Researcher: How does a nanobody grip a largely helical surface where leucines and valines lie among polar and charged side chains? That is the problem at this site on a STAS domain-containing protein.

The target sequence is MTTNVQCNEGICLLKLGNELTIYNVAEYKQQLETGWQQNQELHLDLSDVLEIDSAGVQLLLWLKKTAGSLKLVHHSKAVIEVFELLNLTAHFGDPIILTQ

The starting nanobody is QVQLQESGGGLVQPGGSLRLSCAASGFTISKYVMYWVRQAPEKGLEWVSTIAAGEGDTYYKDSVKGRFTVSRDNAKNTLYLQMNSLKPEDAAQYYCATLRIGGRASVYRGQGTQVTVSS

The two are predicted to dock like this:
């Protein structure tokens, strides 16, 4: 399920759906370009991401380069596996926390 | 069948330069995000650089930014890493890699090429 970017008091949140892949990264990029301003902090909730591929990683790298402040939160198992395979956690700088 | 073959490693002095190559077959590299990763003895795998599919935006680990340049030659289906101002901490086995598109994530990478930096 894809949700719109929601912003409150300078913090914008986007919760991603079940896929972050070649099949839907263009839609996410369009939502982020229209619903988010560079001077706001962007939180990307990854808790529902069941599948991520190379295009998905490219979107995250693009966001890190272009966003003024990016926070990845609630990394799913699928995202953790990819981040471990490529050792990307340090690049993004967000802790991987598994909480309820 | 996806294959990646790295080459161009060797022994250099601190401050020296090397250019690594990664010849790819079985897929078109410009359509995939390509990665350089490295592994030093007794250390885990470390991401170094990425070149994006399509227009080819580049991304670098902070400690190599300004010293390393990733590029590709689409006609030769080959990825490159130009490494300048090499430091002892850059010594490692270097691999090029990509992720499988669709389905369960997995890394395709080659055998690696060794970079040694010592006086």
């Amino acid at each position: 399920m894809t949700t719109n970017v929601q912003c409150n008091e300078g913090i914008c949140l986007l919760k991603l759906g079940n896929e972050l892949t070649i099949y839907n990264v263009a839609e996410y990029k369009q939502q982020l370009e229209t619903g988010w301003q560079q001077n706001q902090e962007l939180h990307l909730d990854l808790s529902d991401v069941l599948e991520i591929d190379s295009a998905g990683v490219q979107l995250l790298l693009w966001l890190k380069k272009t966003a003024g402040s990016l926070k990845l939160v609630h990394h799913s198992k699928a995202v953790i596996e990819v981040f471990e395979l490529l050792n990307l956690t340090a690049h993004f700088g967000d802790p991987i926390i598994l909480t309820q | 069948q996806v294959q990646l073959q790295e080459s161009g490693g060797g022994l250099v002095q601190p401050g020296g330069s090397l250019r690594l190559s990664c010849a790819a077959s079985g897929f078109t590299i410009s359509k995939y995000v390509m990665y350089w990763v490295r592994q030093a003895p007794e250390k885990g795998l470390e991401w170094v650089s990425t070149i994006a599919a399509g227009e080819g935006d580049t991304y670098y680990k902070d400690s190599v930014k300004g010293r390393f340049t990733v590029s590709r030659d689409n006609a030769k289906n080959t990825l490159y890493l130009q490494m300048n101002s090499l430091k002892p901490e850059d010594a490692a086995q270097y691999y090029c890699a990509t992720l499988r598109i669709g389905g369960r994530a997995s890394v395709y990478r080659g055998q690696g090429t060794q970079v040694t930096v010592s006086s």

Modeller: Every structure and binding outcome here is a computed prediction, with nothing measured. Numbering is sequential along each chain, without an antibody scheme. Each round makes replacements in the parent sequence, the best design so far.

Researcher: In the binder's CDR3, Arg100 grazes target Asp53 and Ser54, Gly102 grazes Glu51 and Asp53, and Gly103 makes a backbone hydrogen bond to Glu51. What happens to predicted binding with R100K+G102E+G103Y?

Modeller: It probably deteriorates, so the parent sequence stays. The variant has no reliable pose. The loop may need its flexible glycines, but no single replacement can be blamed.

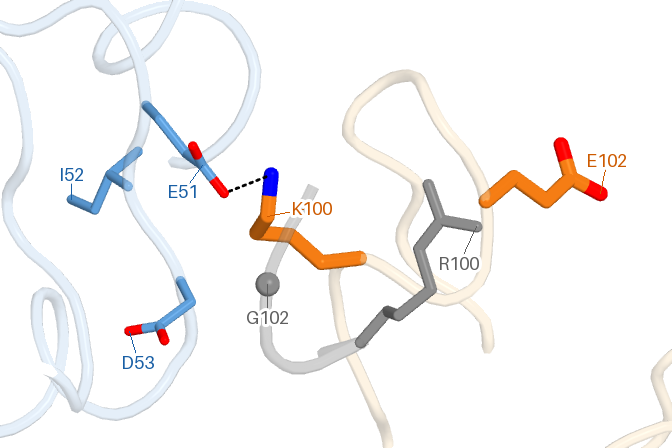
R100K and G102E near target Glu51, Ile52 and Asp53, with old side chains gray, new ones orange and target residues blue. In every panel, a dashed line is a polar contact in that particular model; a bond that most other predictions lack is treated as absent in the text.

Researcher: In CDR1, Val33 rests against target Ser54 and Gln58, and Tyr35 against Val57 and Leu86. Is the nanobody predicted to be a worse binder after V33I+Y35R?

Modeller: Yes, it is predicted to bind worse, and the pair is dropped. Its placement is uncertain. Arginine's charge may suit that hydrophobic patch poorly, though the larger isoleucine could also contribute.

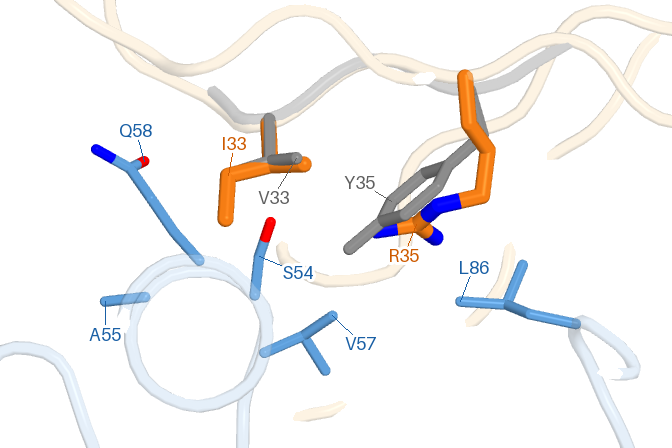
V33I+Y35R laid onto the parent's pose, near target Ser54, Val57, Gln58 and Leu86.

Researcher: Tyr59 in CDR2 lies against target Leu61, Trp62 and Lys65. Will Y59F let the modelled binder engage more strongly?

Modeller: Yes, more strongly in the prediction, and Y59F enters the parent sequence. Phe59 keeps Leu61 and Lys65 and trades Trp62 for His91. Binder Val33, Tyr35 and Asp57 gain target Leu61, Leu88 and Lys65 respectively, while Val33, Tyr35 and Ala52 lose packing with Ser54, Val57 and Gln58. Removing the hydroxyl may let the ring and its neighbours settle differently.

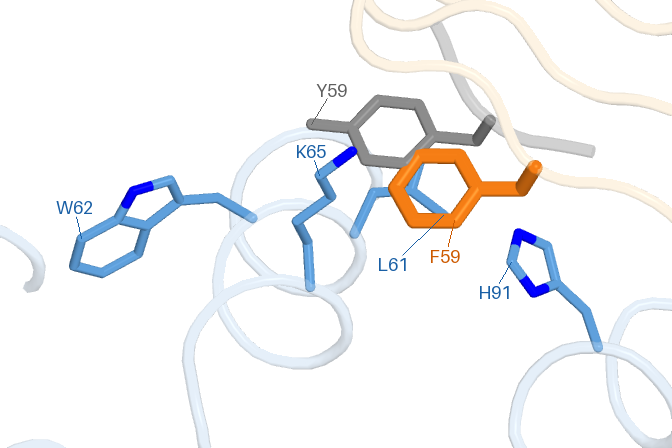
Y59F beside target Leu61, Trp62, Lys65 and His91.

Researcher: CDR1's Tyr32 brushes target Ser54. In CDR2, Thr50 brushes Leu61 and His91, and Ala53 makes a backbone hydrogen bond to Gln58. Say whether Y32K+T50S+A53V raises predicted binding.

Modeller: It doesn't; predicted binding falls greatly, and the set is discarded. No dependable complex emerges to explain why. A branched valine might disturb the bond to Gln58, but its effect is not isolated.

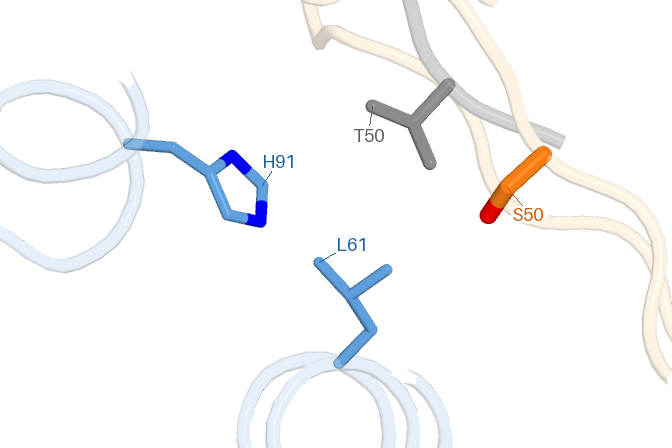
T50S beside target Leu61 and His91.

Researcher: Leu99 in CDR3 nestles against target Ser54, Val82 and Leu86. Is predicted binding diminished in the L99V variant?

Modeller: Yes, it is computed to be greatly diminished, so leucine stays. The variant cannot be placed with confidence. Valine is also hydrophobic, but it is shorter and branches next to the backbone, so it probably cannot reach across this patch.

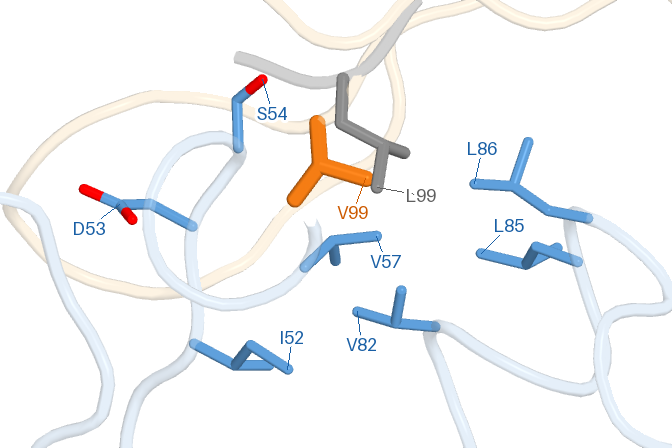
L99V among target Ser54, Val57, Val82, Leu85 and Leu86.

Researcher: CDR1's Ile29 has no steady target contact, CDR2's Ala52 skims target Gln58, and CDR3's Ile101 leans on target Ile22. What happens to predicted binding with I29V+A52S+I101P?

Modeller: It is expected to deteriorate sharply, and none is kept. The binding geometry is unresolved. Proline could bend CDR3 unfavorably, although the other replacements may share responsibility.

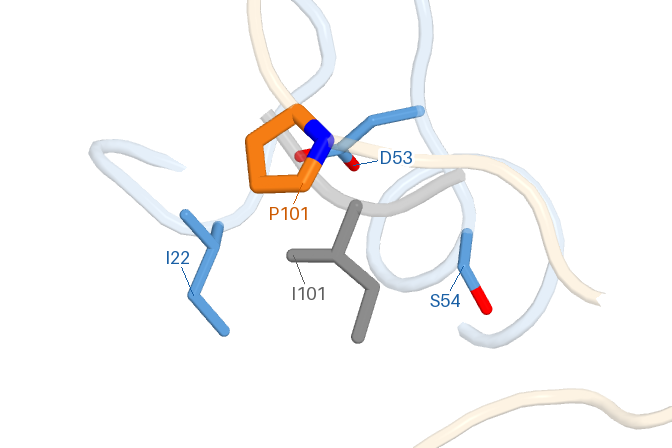
I101P near target Ile22, Asp53 and Ser54.

Researcher: Binder Val33 now makes a backbone hydrogen bond to target Ser54 and touches Gln58 and Leu61, while Leu99 still meets Ser54, Val82 and Leu86. Is V33P+L99V expected to bind worse than the parent sequence?

Modeller: Yes, it is expected to bind far worse, and it is set aside. There is no trustworthy pose. L99V alone already causes a large loss, so this says little about proline.

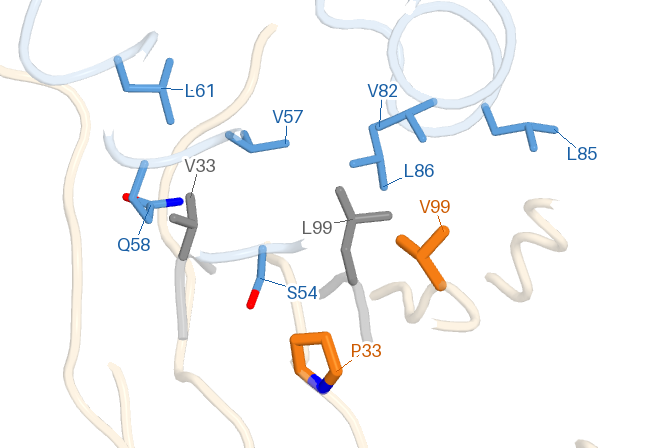
V33P+L99V near target Ser54, Gln58, Leu61, Val82 and Leu86.

Researcher: Binder Phe59 sits against target Leu61, Lys65 and His91. In CDR3, Arg104 just reaches target Glu51, and Ala105 grazes Ile52 and Val82. Will F59T+R104I+A105V let the modelled binder engage more strongly?

Modeller: No, far less strongly in the prediction, and the parent sequence stands. No clear arrangement is found. Losing the ring at 59 or adding branched side chains to CDR3 could each be responsible.

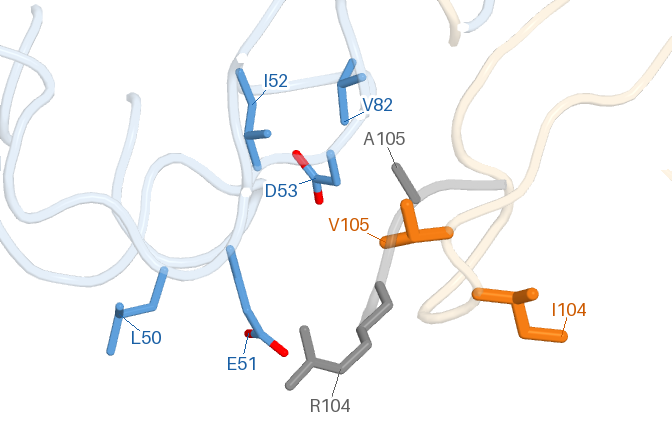
R104I and A105V laid onto the parent's pose, near target Glu51, Ile52, Asp53 and Val82.

Researcher: Back to binder Val33, with its bond to target Ser54 and its contacts with Gln58 and Leu61. Say whether V33P alone raises predicted binding.

Modeller: It doesn't; it lowers predicted binding, so valine is retained. The variant's position is uncertain. Proline restricts the backbone and lacks an amide hydrogen, so in this background it may disrupt the bond to Ser54.

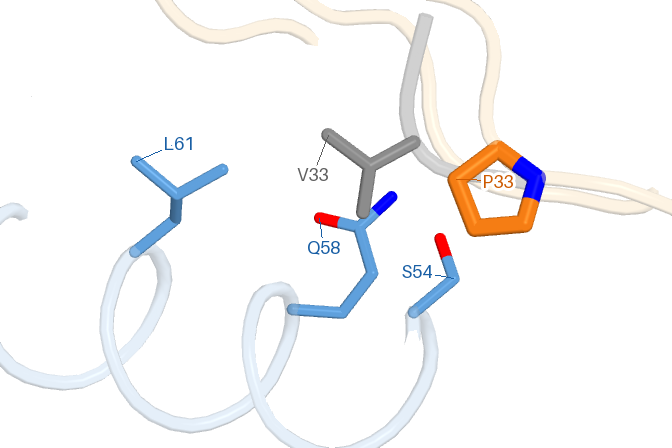
V33P near target Ser54, Gln58 and Leu61.

Researcher: CDR2's Ala52 makes only glancing contact with target Gln58. Is predicted binding diminished in the A52L variant?

Modeller: No; it is predicted to be enhanced, and A52L joins the parent sequence. Leu52 presses against target Gln58 and Leu61, probably filling space that alanine leaves empty. Binder Thr58 and Leu99 gain backbone hydrogen bonds to target Lys65 and Ser54 respectively, while binder Val33 gives up its bond to Ser54 and its contact with Leu61.

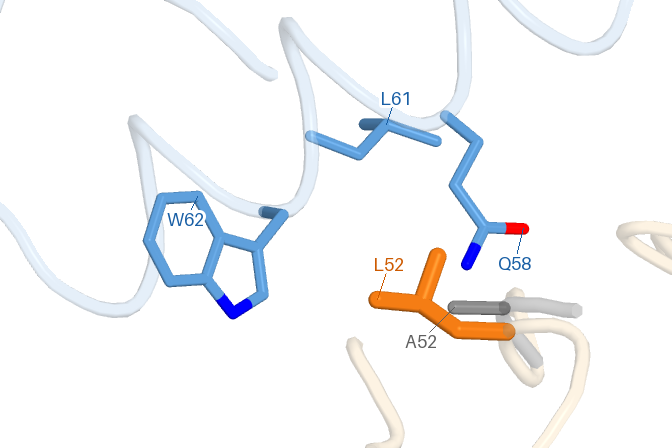
A52L beside target Gln58, Leu61 and Trp62.

Researcher: Binder Leu99 now has that backbone bond and lies against target Ser54 and Leu86. What happens to predicted binding when this parent sequence carries L99V?

Modeller: It is computed to deteriorate greatly, and leucine remains. Again no reliable pose appears. The added packing at 52 apparently cannot make up for valine's shorter reach.

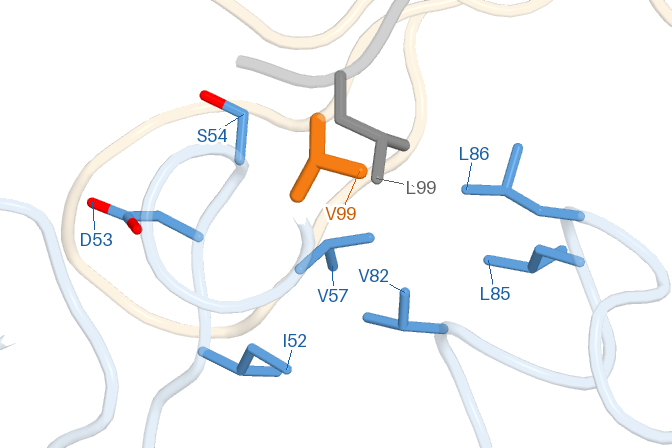
L99V near target Ser54, Val57, Val82, Leu85 and Leu86.

Researcher: Binder Leu99 has those same contacts, and Ile101 rests on target Ile22. Is the nanobody predicted to bind worse after L99V+I101N?

Modeller: Yes, far worse in the prediction, so neither is adopted. The complex cannot be modelled confidently. L99V is enough to explain the loss, which leaves asparagine's own effect unknown.

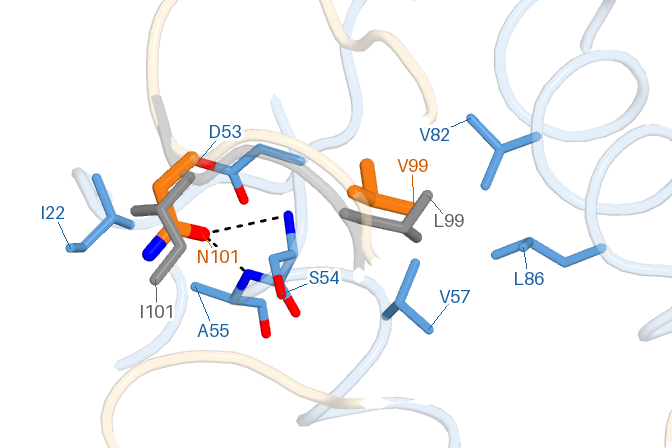
L99V+I101N near target Ile22, Ser54, Ala55 and Leu86.

Researcher: In CDR2, Thr50 lightly touches target Leu61, and Thr58 makes its backbone hydrogen bond to Lys65. Will T50W+T58W let the modelled binder engage more strongly?

Modeller: No, it is expected to engage far less strongly, and both threonines stay. There is no settled placement. Two tryptophans may be too bulky here, though one alone might do the damage.

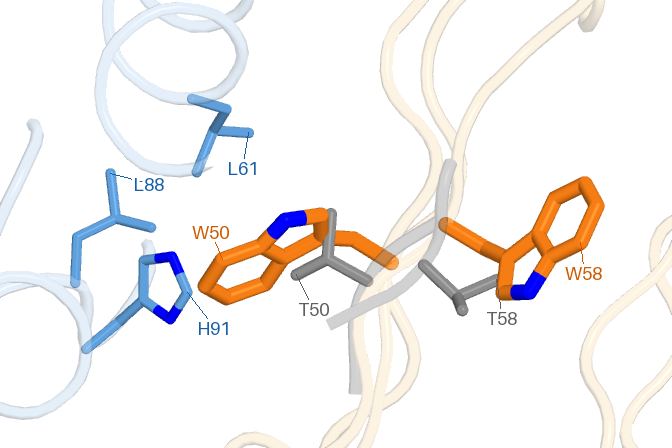
T50W+T58W near target Leu61, Leu88 and His91.

Researcher: Binder Val33 now rests on target Gln58, and Phe59 on Leu61, Lys65 and His91. Say whether V33P+F59D raises predicted binding.

Modeller: It does in the prediction, and both are carried forward. Pro33 keeps Gln58, while Asp59 only skims Lys65 and His91. Binder Tyr35 trades target Leu88 for Leu61, binder Leu99 gains Leu85, and binder Val107 loses Leu86. Proline may be tolerated now because position 33 no longer has a bond to Ser54 to lose. Aspartate's negative charge may suit the nearby lysine, although no salt bridge is seen. This round cannot divide the credit.

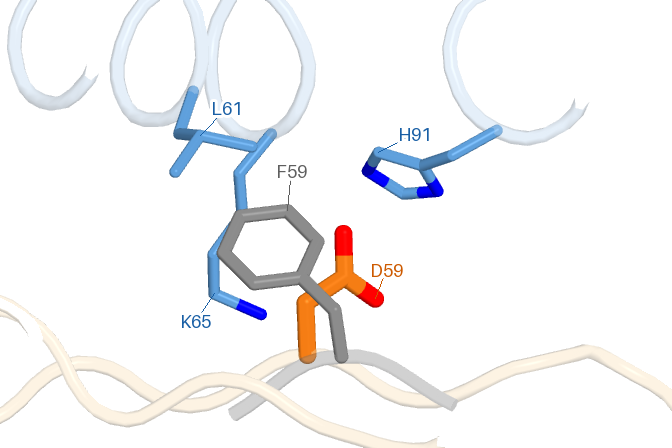
F59D beside target Leu61, Lys65 and His91.

Researcher: CDR1's Lys31 has no lasting target contact. In CDR3, Ile101 meets target Ile22 and Ser54, and Ser106 brushes Leu85. Is predicted binding diminished in the K31T+I101N+S106E variant?

Modeller: No; it is computed to be enhanced, and all three enter the parent sequence. Asn101 still leans on Ile22 and adds hydrogen bonds to the backbone of target Ser54 and Ala55. Neither Thr31 nor Glu106 holds a steady contact. Binder Leu99 loses target Leu85, and binder Arg104 loses a salt bridge with Glu81. Asparagine's amide, pairing with exposed backbone groups, is a plausible source of the gain, but it is not tested alone.

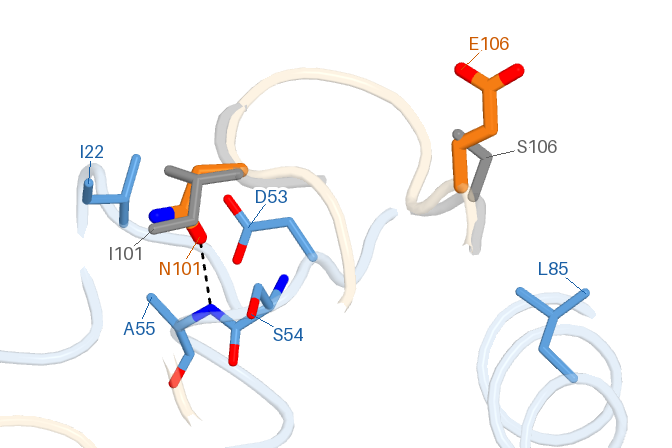
I101N and S106E near target Ile22, Ser54, Ala55 and Leu85.

Researcher: Binder Asp59 now lies against target His91. What happens to predicted binding with D59F?

Modeller: It is predicted to deteriorate greatly, so aspartate stays. Phe59 touches target Leu61, Lys64, Lys65 and His91, and binder Val107 gains Leu85, so the packing does not explain the loss. A negative charge near those lysines may be worth more than a ring. Phenylalanine beats tyrosine in the earlier background, but neither of those offers a charge.

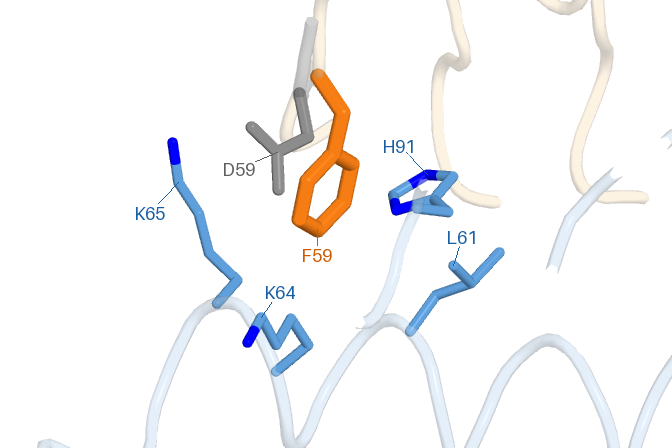
D59F beside target Leu61, Lys64, Lys65 and His91.

Researcher: Which design is best overall?

Modeller: The one carrying K31T+V33P+A52L+Y59D+I101N+S106E relative to the start. It is predicted to bind far better than the starting nanobody, with moderate confidence in the modelled interface.

Its sequence is QVQLQESGGGLVQPGGSLRLSCAASGFTISTYPMYWVRQAPEKGLEWVSTILAGEGDTDYKDSVKGRFTVSRDNAKNTLYLQMNSLKPEDAAQYYCATLRNGGRAEVYRGQGTQVTVSS

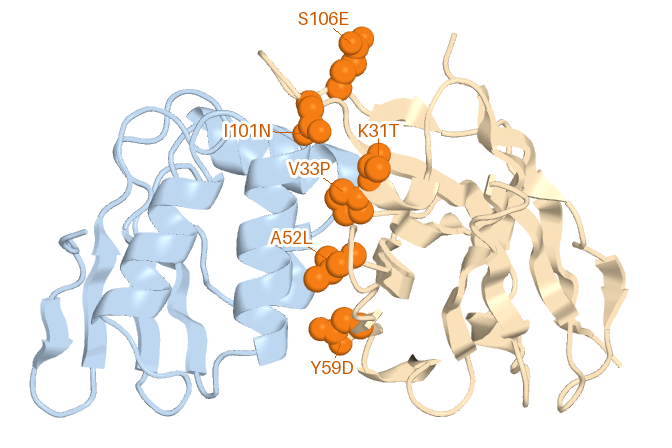
The whole final complex, with the target pale blue, the binder pale orange and the side chains that differ from the start as orange spheres.

Researcher: What does this target want from a binder?

Modeller: The predictions favor hydrophobic side chains long enough to reach its helices: leucine at binder position 99 against target Ser54, Val57 and Leu86, and leucine at 52 against Gln58, Leu61 and Trp62. Binder Tyr35 and the framework's Leu45 and Trp47 also cover target leucines, though their individual worth is untested.

Around that core, they favor aspartate over phenylalanine at 59, near target His91 and Lys65. Less certainly, they favor asparagine at 101, bonding to the backbone of target Ser54 and Ala55. Binder Ala53, Thr58, Arg100, Gly102 and Gly103 add backbone hydrogen bonds, and proline at 33 fits only in some backgrounds.

They argue most clearly against shortening Leu99 to valine. Arginine at 35, tryptophans at 50 and 58, proline at 101 and large replacements for the glycines at 102 and 103 also look unfavorable, though each appears only alongside other replacements.